The target is the antibiotic biosynthesis monooxygenase of Sinimarinibacterium flocculans.

Target sequence: MTTRDYIEWAPFRVRSGVSEAQLLASSAALQEQFVARQAGFRTRELLRSADGQWVDLVRWDSREAAETAMAAVGTSAACQAYFVLLEPSDAAGGVVLFEPVAVYA

Starting nanobody, numbered sequentially along the chain: QVQLVESGGGLVQAGGSLRLSCAASGSSLYGYAMGWYRQAPGKQRELVAAINVYLHTKYADSVKGRFTISRDNAKNTVYLQMNSLKPGDTAVYYCNLKRRGALGDEEYWGQGTQVTVSS

All structures and changes in binding described here come from computation, not experiment.

The first round makes three substitutions in the nanobody: Y30→R, H56→I and R99→L. In CDR1, Y30 hydrogen-bonds to target E8 and rests against A66, E67, M70, V95 and L97. In CDR2, H56 bonds to the backbone of target F83 and meets L86 and P88, while R99 in CDR3 only grazes the target. The variant is predicted to bind far worse, with no reliable placement. Losing two well-connected rings is a plausible cause, and the starting design remains the incumbent.

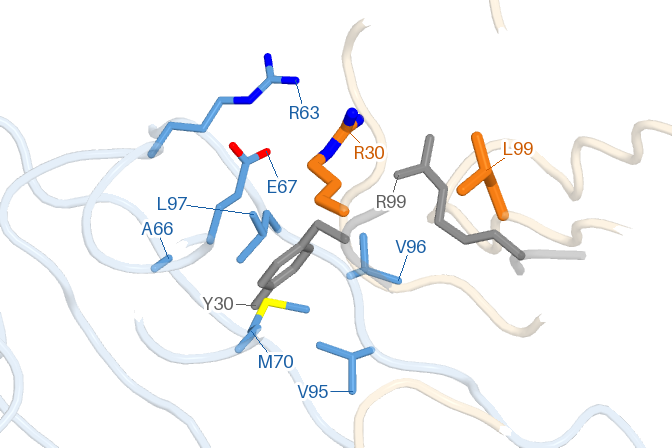
Y30→R and R99→L near target E67, M70 and V95, with old side chains gray, new ones orange and target residues blue. Throughout, dashed lines are the polar contacts of just the one model drawn; the description keeps to bonds found in a majority of the models.

Round 2 combines H56→Y with K98→Y and G101→R in CDR3. H56 has its backbone bond, K98 touches target A92, and G101 has no lasting partner. The variant underperforms badly in silico, and its position is uncertain. Tyrosine may be too long to reproduce histidine's bond, although the other substitutions could be responsible.

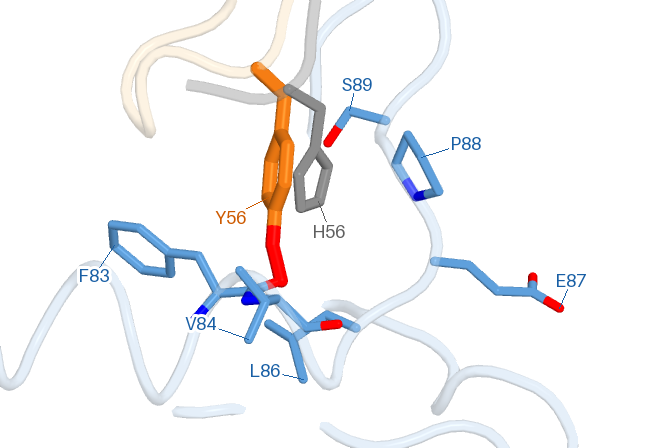
H56→Y beside target F83, L86 and P88.

Round 3 tries S28→P, Y30→R, A33→M and N52→T. Besides Y30's contacts, S28 touches target E67, A33 touches A91, and N52 hydrogen-bonds to S89. The result is a much poorer predicted binder with no dependable orientation. Arginine may suit Y30's largely nonpolar surroundings poorly, and proline may distort CDR1.

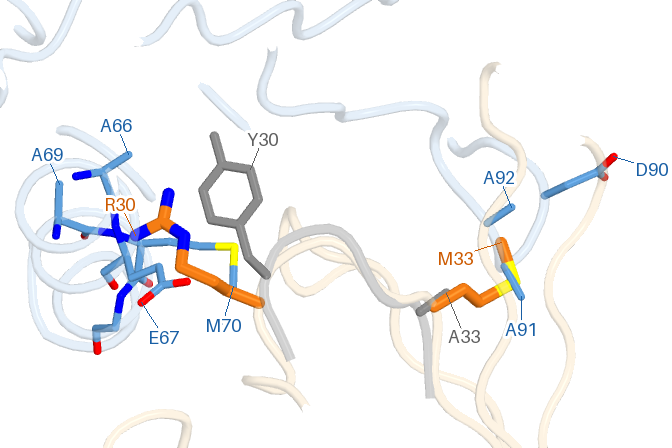
Y30→R and A33→M, overlaid on the incumbent's pose, near target E67, M70 and A91.

Round 4 introduces L29→Q, G31→N and G101→P. Of these, only G31 reaches the target, brushing M70 and V95. The substitutions are predicted to be severely damaging, and the model settles on no binding mode. Such sparse contacts cannot explain this, though altered loop shapes might.

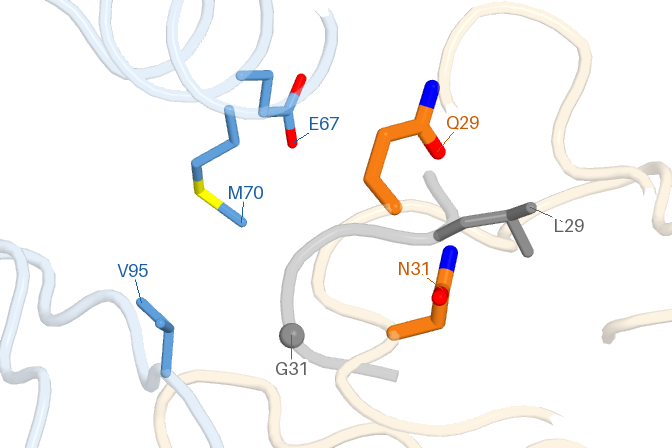
G31→N and L29→Q near target E67, M70 and V95.

In round 5, Y30→H accompanies Y54→M and L55→I in CDR2. Y30 covers the patch around target M70, Y54 bonds to the backbone of P11 and leans on F83 and L86, and L55 skims G74. The modelled interaction gets much weaker, leaving the complex ill-defined. Methionine lacks tyrosine's hydroxyl and histidine offers less nonpolar surface, so both ring sites may suffer.

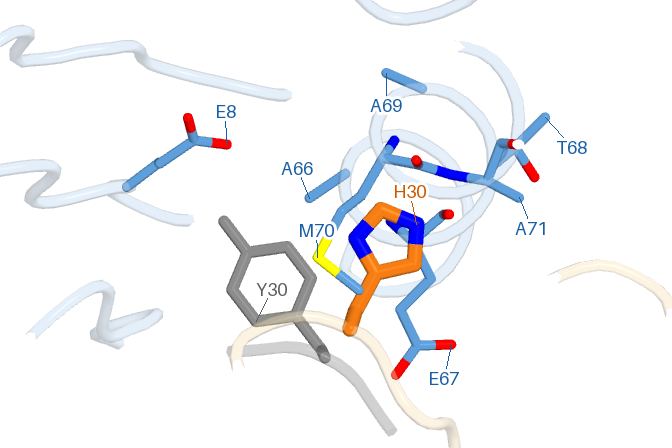
Y30→H, overlaid on the incumbent's pose, near target E8, E67 and M70.

Round 6 brings S28→Q, L55→R and H56→I, at positions facing target E67, G74 and the F83 backbone, respectively. Predicted binding falls sharply, without a trustworthy structure. Isoleucine's side chain cannot hydrogen-bond as histidine's does, which may contribute.

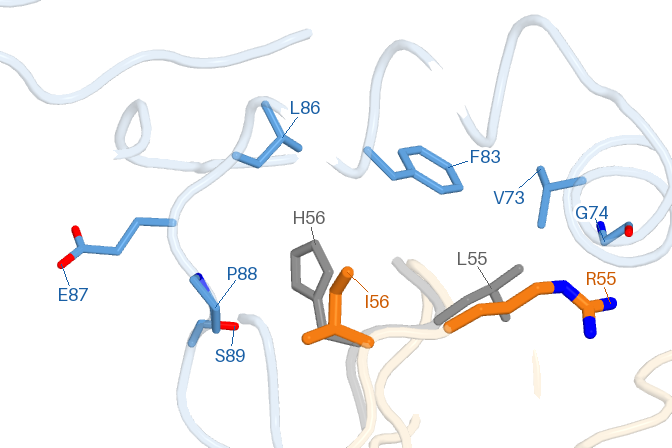
H56→I and L55→R, overlaid on the incumbent's pose, near target G74, F83 and L86.

Round 7 makes G31→D, N52→D, R100→N and A102→P. N52 bonds to target S89, G31 and R100 lie lightly against V95 and its neighbours, and A102 is free. The variant is predicted to bind worse. D52 bonds to S89 and its backbone, while D31, N100 and P102 meet target V95, A92 and V96, respectively. However, the nanobody's Y30 loses its bond to E8 and its hold on A66 and V95, which may outweigh the gains.

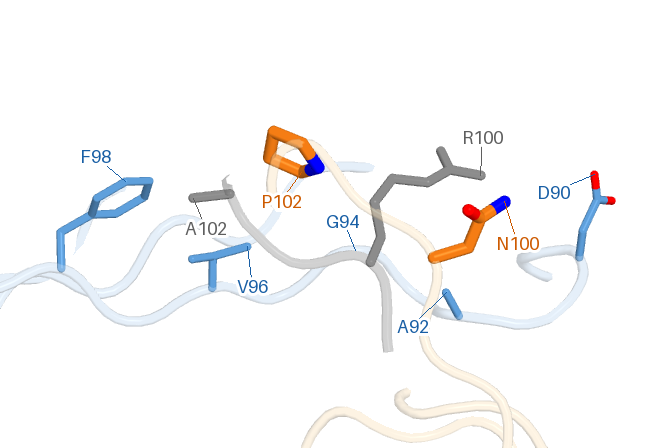
R100→N and A102→P near target A92, G94 and V96.

Round 8 tests Y30→F, G31→Y and L55→F. Y30 is extensively engaged, whereas G31 and L55 hardly reach target M70 and G74. This variant outperforms the starting design in silico and becomes the incumbent. F30 gives up the E8 bond and sits against target E67, M70 and A71. Y31 bonds to E67 and touches M70 and L97, and F55 spreads across V73, G74, Q80 and F83. Filling two underused positions with rings probably adds buried surface, though no substitution can be credited alone.

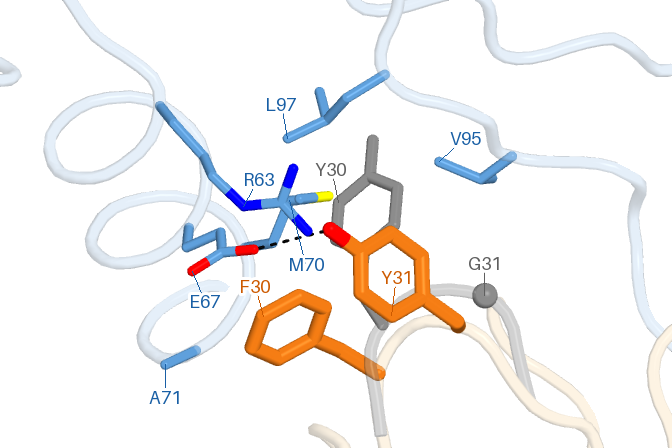
Y30→F and G31→Y near target E67, M70 and L97, with the earlier binder overlaid on the new pose.

Round 9 applies F30→V, F55→R and L103→I to this new incumbent. F30 lies by target M70, F55 spans V73 to F83, and L103 has no steady partner. The combination is predicted to be highly damaging. V30 keeps the same neighbours, but R55 retains only G74, and the nanobody's Y54 and framework N73 lose their bonds to the target backbone. A flexible, charged chain seems a poor replacement for the ring at 55.

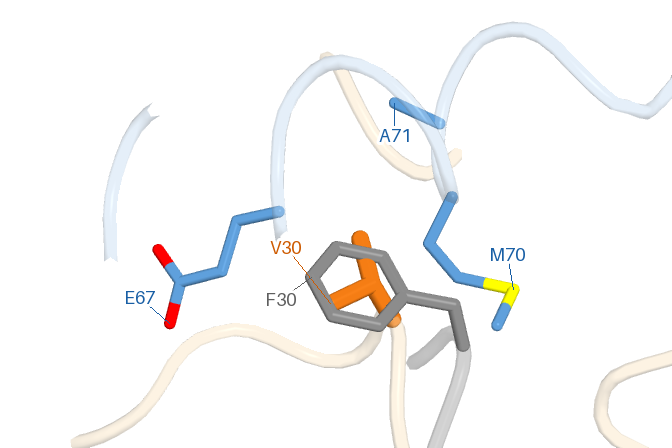
F30→V against target E67, M70 and A71.

Round 10 comprises Y31→F, V53→G, K98→L and L103→S. Y31 bonds to target E67, V53 and K98 make only glancing contact, and L103 has no regular contact. The variant is a far poorer predicted binder. F31 touches target M70 and V73 but cannot bond to E67, F30 loses A71, and L98 meets A91. The missing hydroxyl may matter, as may a CDR2 loosened by glycine.

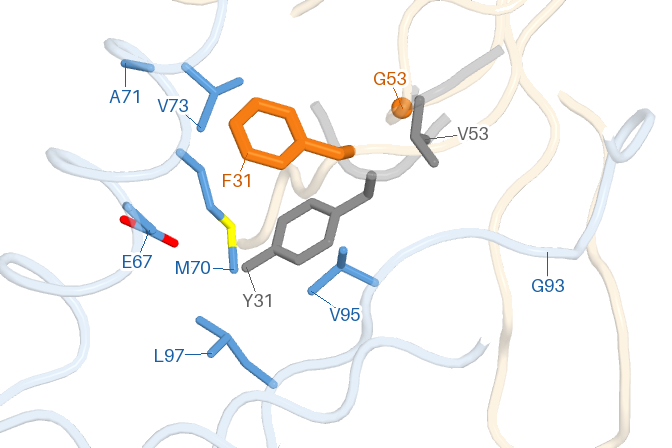
Y31→F and V53→G near target E67, M70 and V73.

Round 11 makes S28→H, R100→A and A102→P. S28 and A102 now have no steady partners, and R100 skims the target loop from A91 to G94. The variant is predicted to bind better and takes over as incumbent. H28 just reaches target E67, A100 brushes A92 and G93, and P102 stays clear, so contacts do not explain the gain. Proline may stiffen CDR3, but it also appeared in round 7 and does not guarantee improvement.

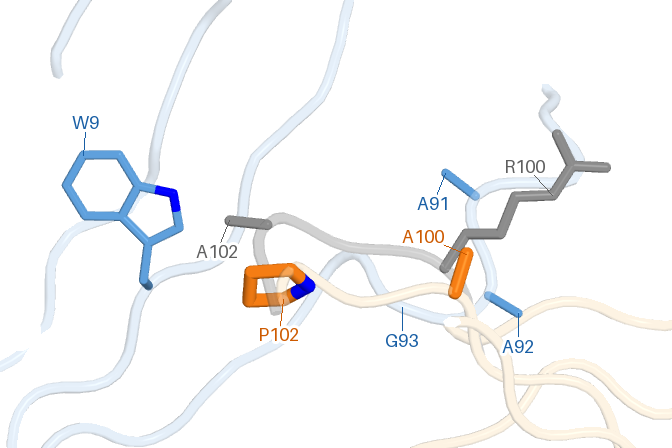
R100→A and A102→P near target W9, A92 and G93.

Round 12 tries F30→L, Y32→F, Y54→L and G101→A. F30 rests on the target's M70 helix, and Y54 bonds to the P11 backbone amid F12, F83 and L86. Y32 and G101 contribute little contact. The modelled interaction weakens greatly, with no credible arrangement. Leucine may keep the nonpolar character of both sites without supplying their fit or Y54's bond.

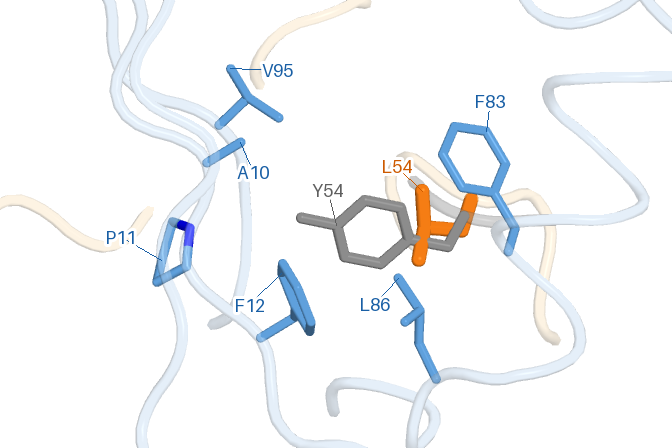
Y54→L among target P11, F12, F83 and L86.

Round 13 joins F30→L with N52→I and Y54→W. F30 and Y54 sit as before, and N52 bonds to the backbone of target S89. The variant underperforms by a wide margin in silico and cannot be placed reliably. Isoleucine removes a polar group, and tryptophan may not fit where tyrosine does.

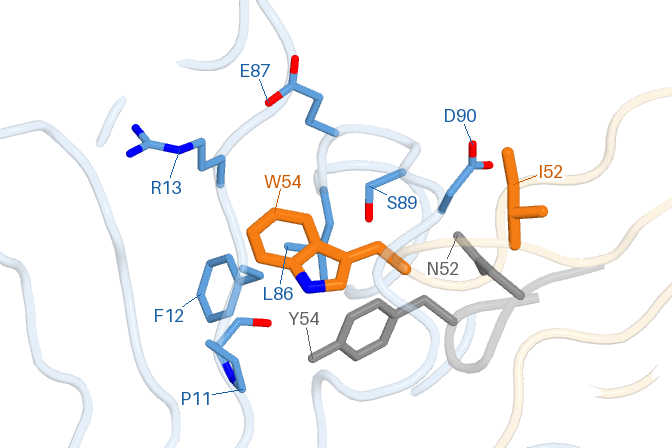
Y54→W and N52→I, overlaid on the incumbent's pose, near target P11, F12 and S89.

In round 14, the substitutions are F30→Y, A33→F and Y54→L, at positions touching target M70, A92 and P11, respectively. Binding is predicted to be much worse, and its geometry is unresolved. The starting design accommodated Y30, so suspicion falls more on the lost Y54 bond or crowding by F33.

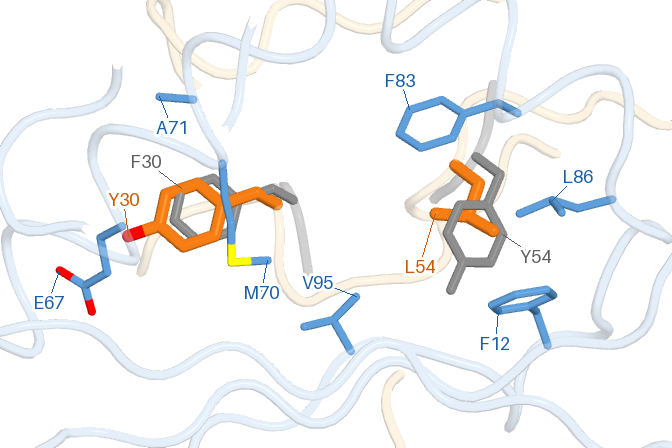
Y54→L and F30→Y near target F12, M70 and F83.

Round 15 combines F30→V, Y31→N, A33→N and H56→N. F30 and Y31 flank target M70, A33 touches A92, and H56 now bonds to the backbone at both F83 and L86. The set is predicted to be very damaging, and no convincing complex emerges. Smaller side chains probably cannot cover the surface that these rings occupied.

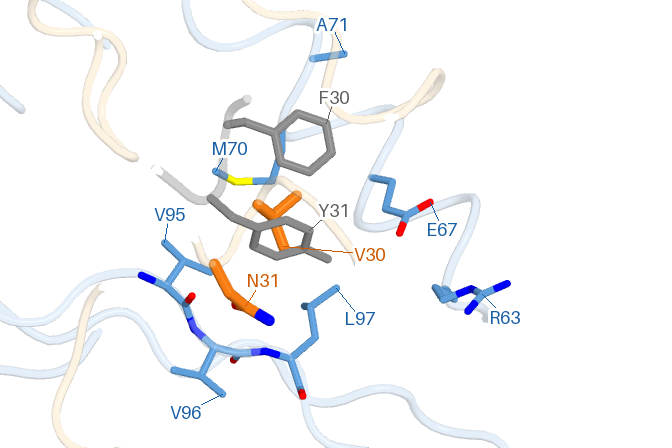
Y31→N and F30→V near target E67, M70 and A71.

Round 16 makes F30→N, Y54→H and F55→Y, replacing rings that lie against target M70, F12 and F83, respectively. The modelled interaction gets far weaker. N30 bonds to the target's E67 backbone but loses A71, H54 loses P11 and F12, and Y55 loses V73 and Q80. The nanobody's N52, H56 and N73 also give up backbone bonds. New contacts from H28 and P102 apparently cannot offset a loosened centre.

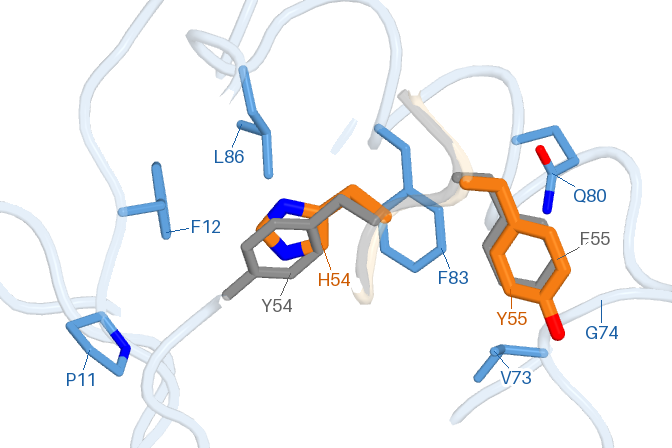
Y54→H and F55→Y near target P11, F12, G74 and F83.

Round 17 introduces L29→I and M34→V in CDR1, with K98→R and G101→T in CDR3. Only K98 touches the target, and only lightly, at A92. The combination is predicted to be advantageous and is kept. T101 meets target G94 and V96, the neighbouring P102 gains W9, and R98 grazes D90, while I29 and V34 stay out of contact. CDR3 appears to extend the interface, although effects within the nanobody may also help.

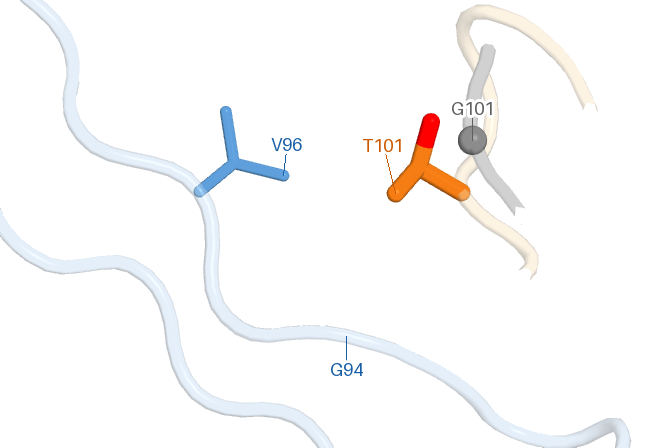
G101→T against target G94 and V96.

This last incumbent carries the substitutions of rounds 8, 11 and 17 and is the best design overall. It has a confidently modelled interface and is predicted to bind far better than the start.

Final nanobody: QVQLVESGGGLVQAGGSLRLSCAASGSHIFYYAVGWYRQAPGKQRELVAAINVYFHTKYADSVKGRFTISRDNAKNTVYLQMNSLKPGDTAVYYCNLRRATPLGDEEYWGQGTQVTVSS

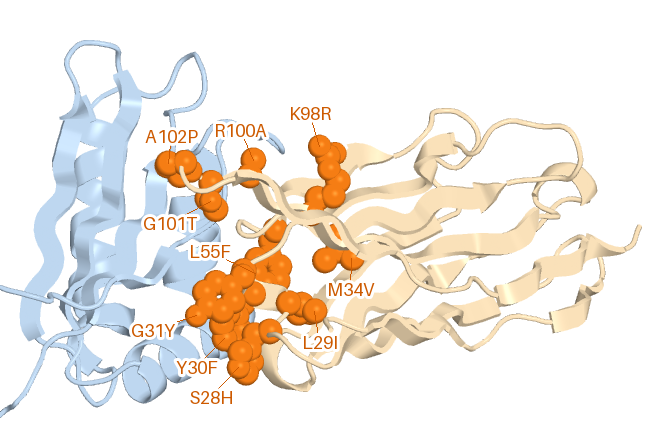
The final complex, with the target pale blue, the nanobody pale orange and the substituted side chains as orange spheres.

For this target, the predictions favor aromatic side chains in two clusters. In CDR1, F30 covers the target helix at E67, M70 and A71, while Y31 adds a hydroxyl for E67. In CDR2, Y54, F55 and H56 gather around target F83. Position 54 appears to need a ring that can bond to the P11 backbone, 55 a nonpolar ring across V73, G74 and Q80, and 56 a compact polar ring for the F83 and L86 backbone. Around these, the nanobody's K58 forms a salt bridge with target D90, its N73 touches A71, and compact T101 and P102 reach G94, V96 and W9.

The predictions disfavor shrinking these rings, making them charged, or removing the groups that form the bonds at 31, 54 and 56. Even swapping one ring for another is risky. Since every round changes several residues, these preferences are inferences, but the predicted gains all come with Y54 and H56 intact and mostly involve positions that had little contact to lose.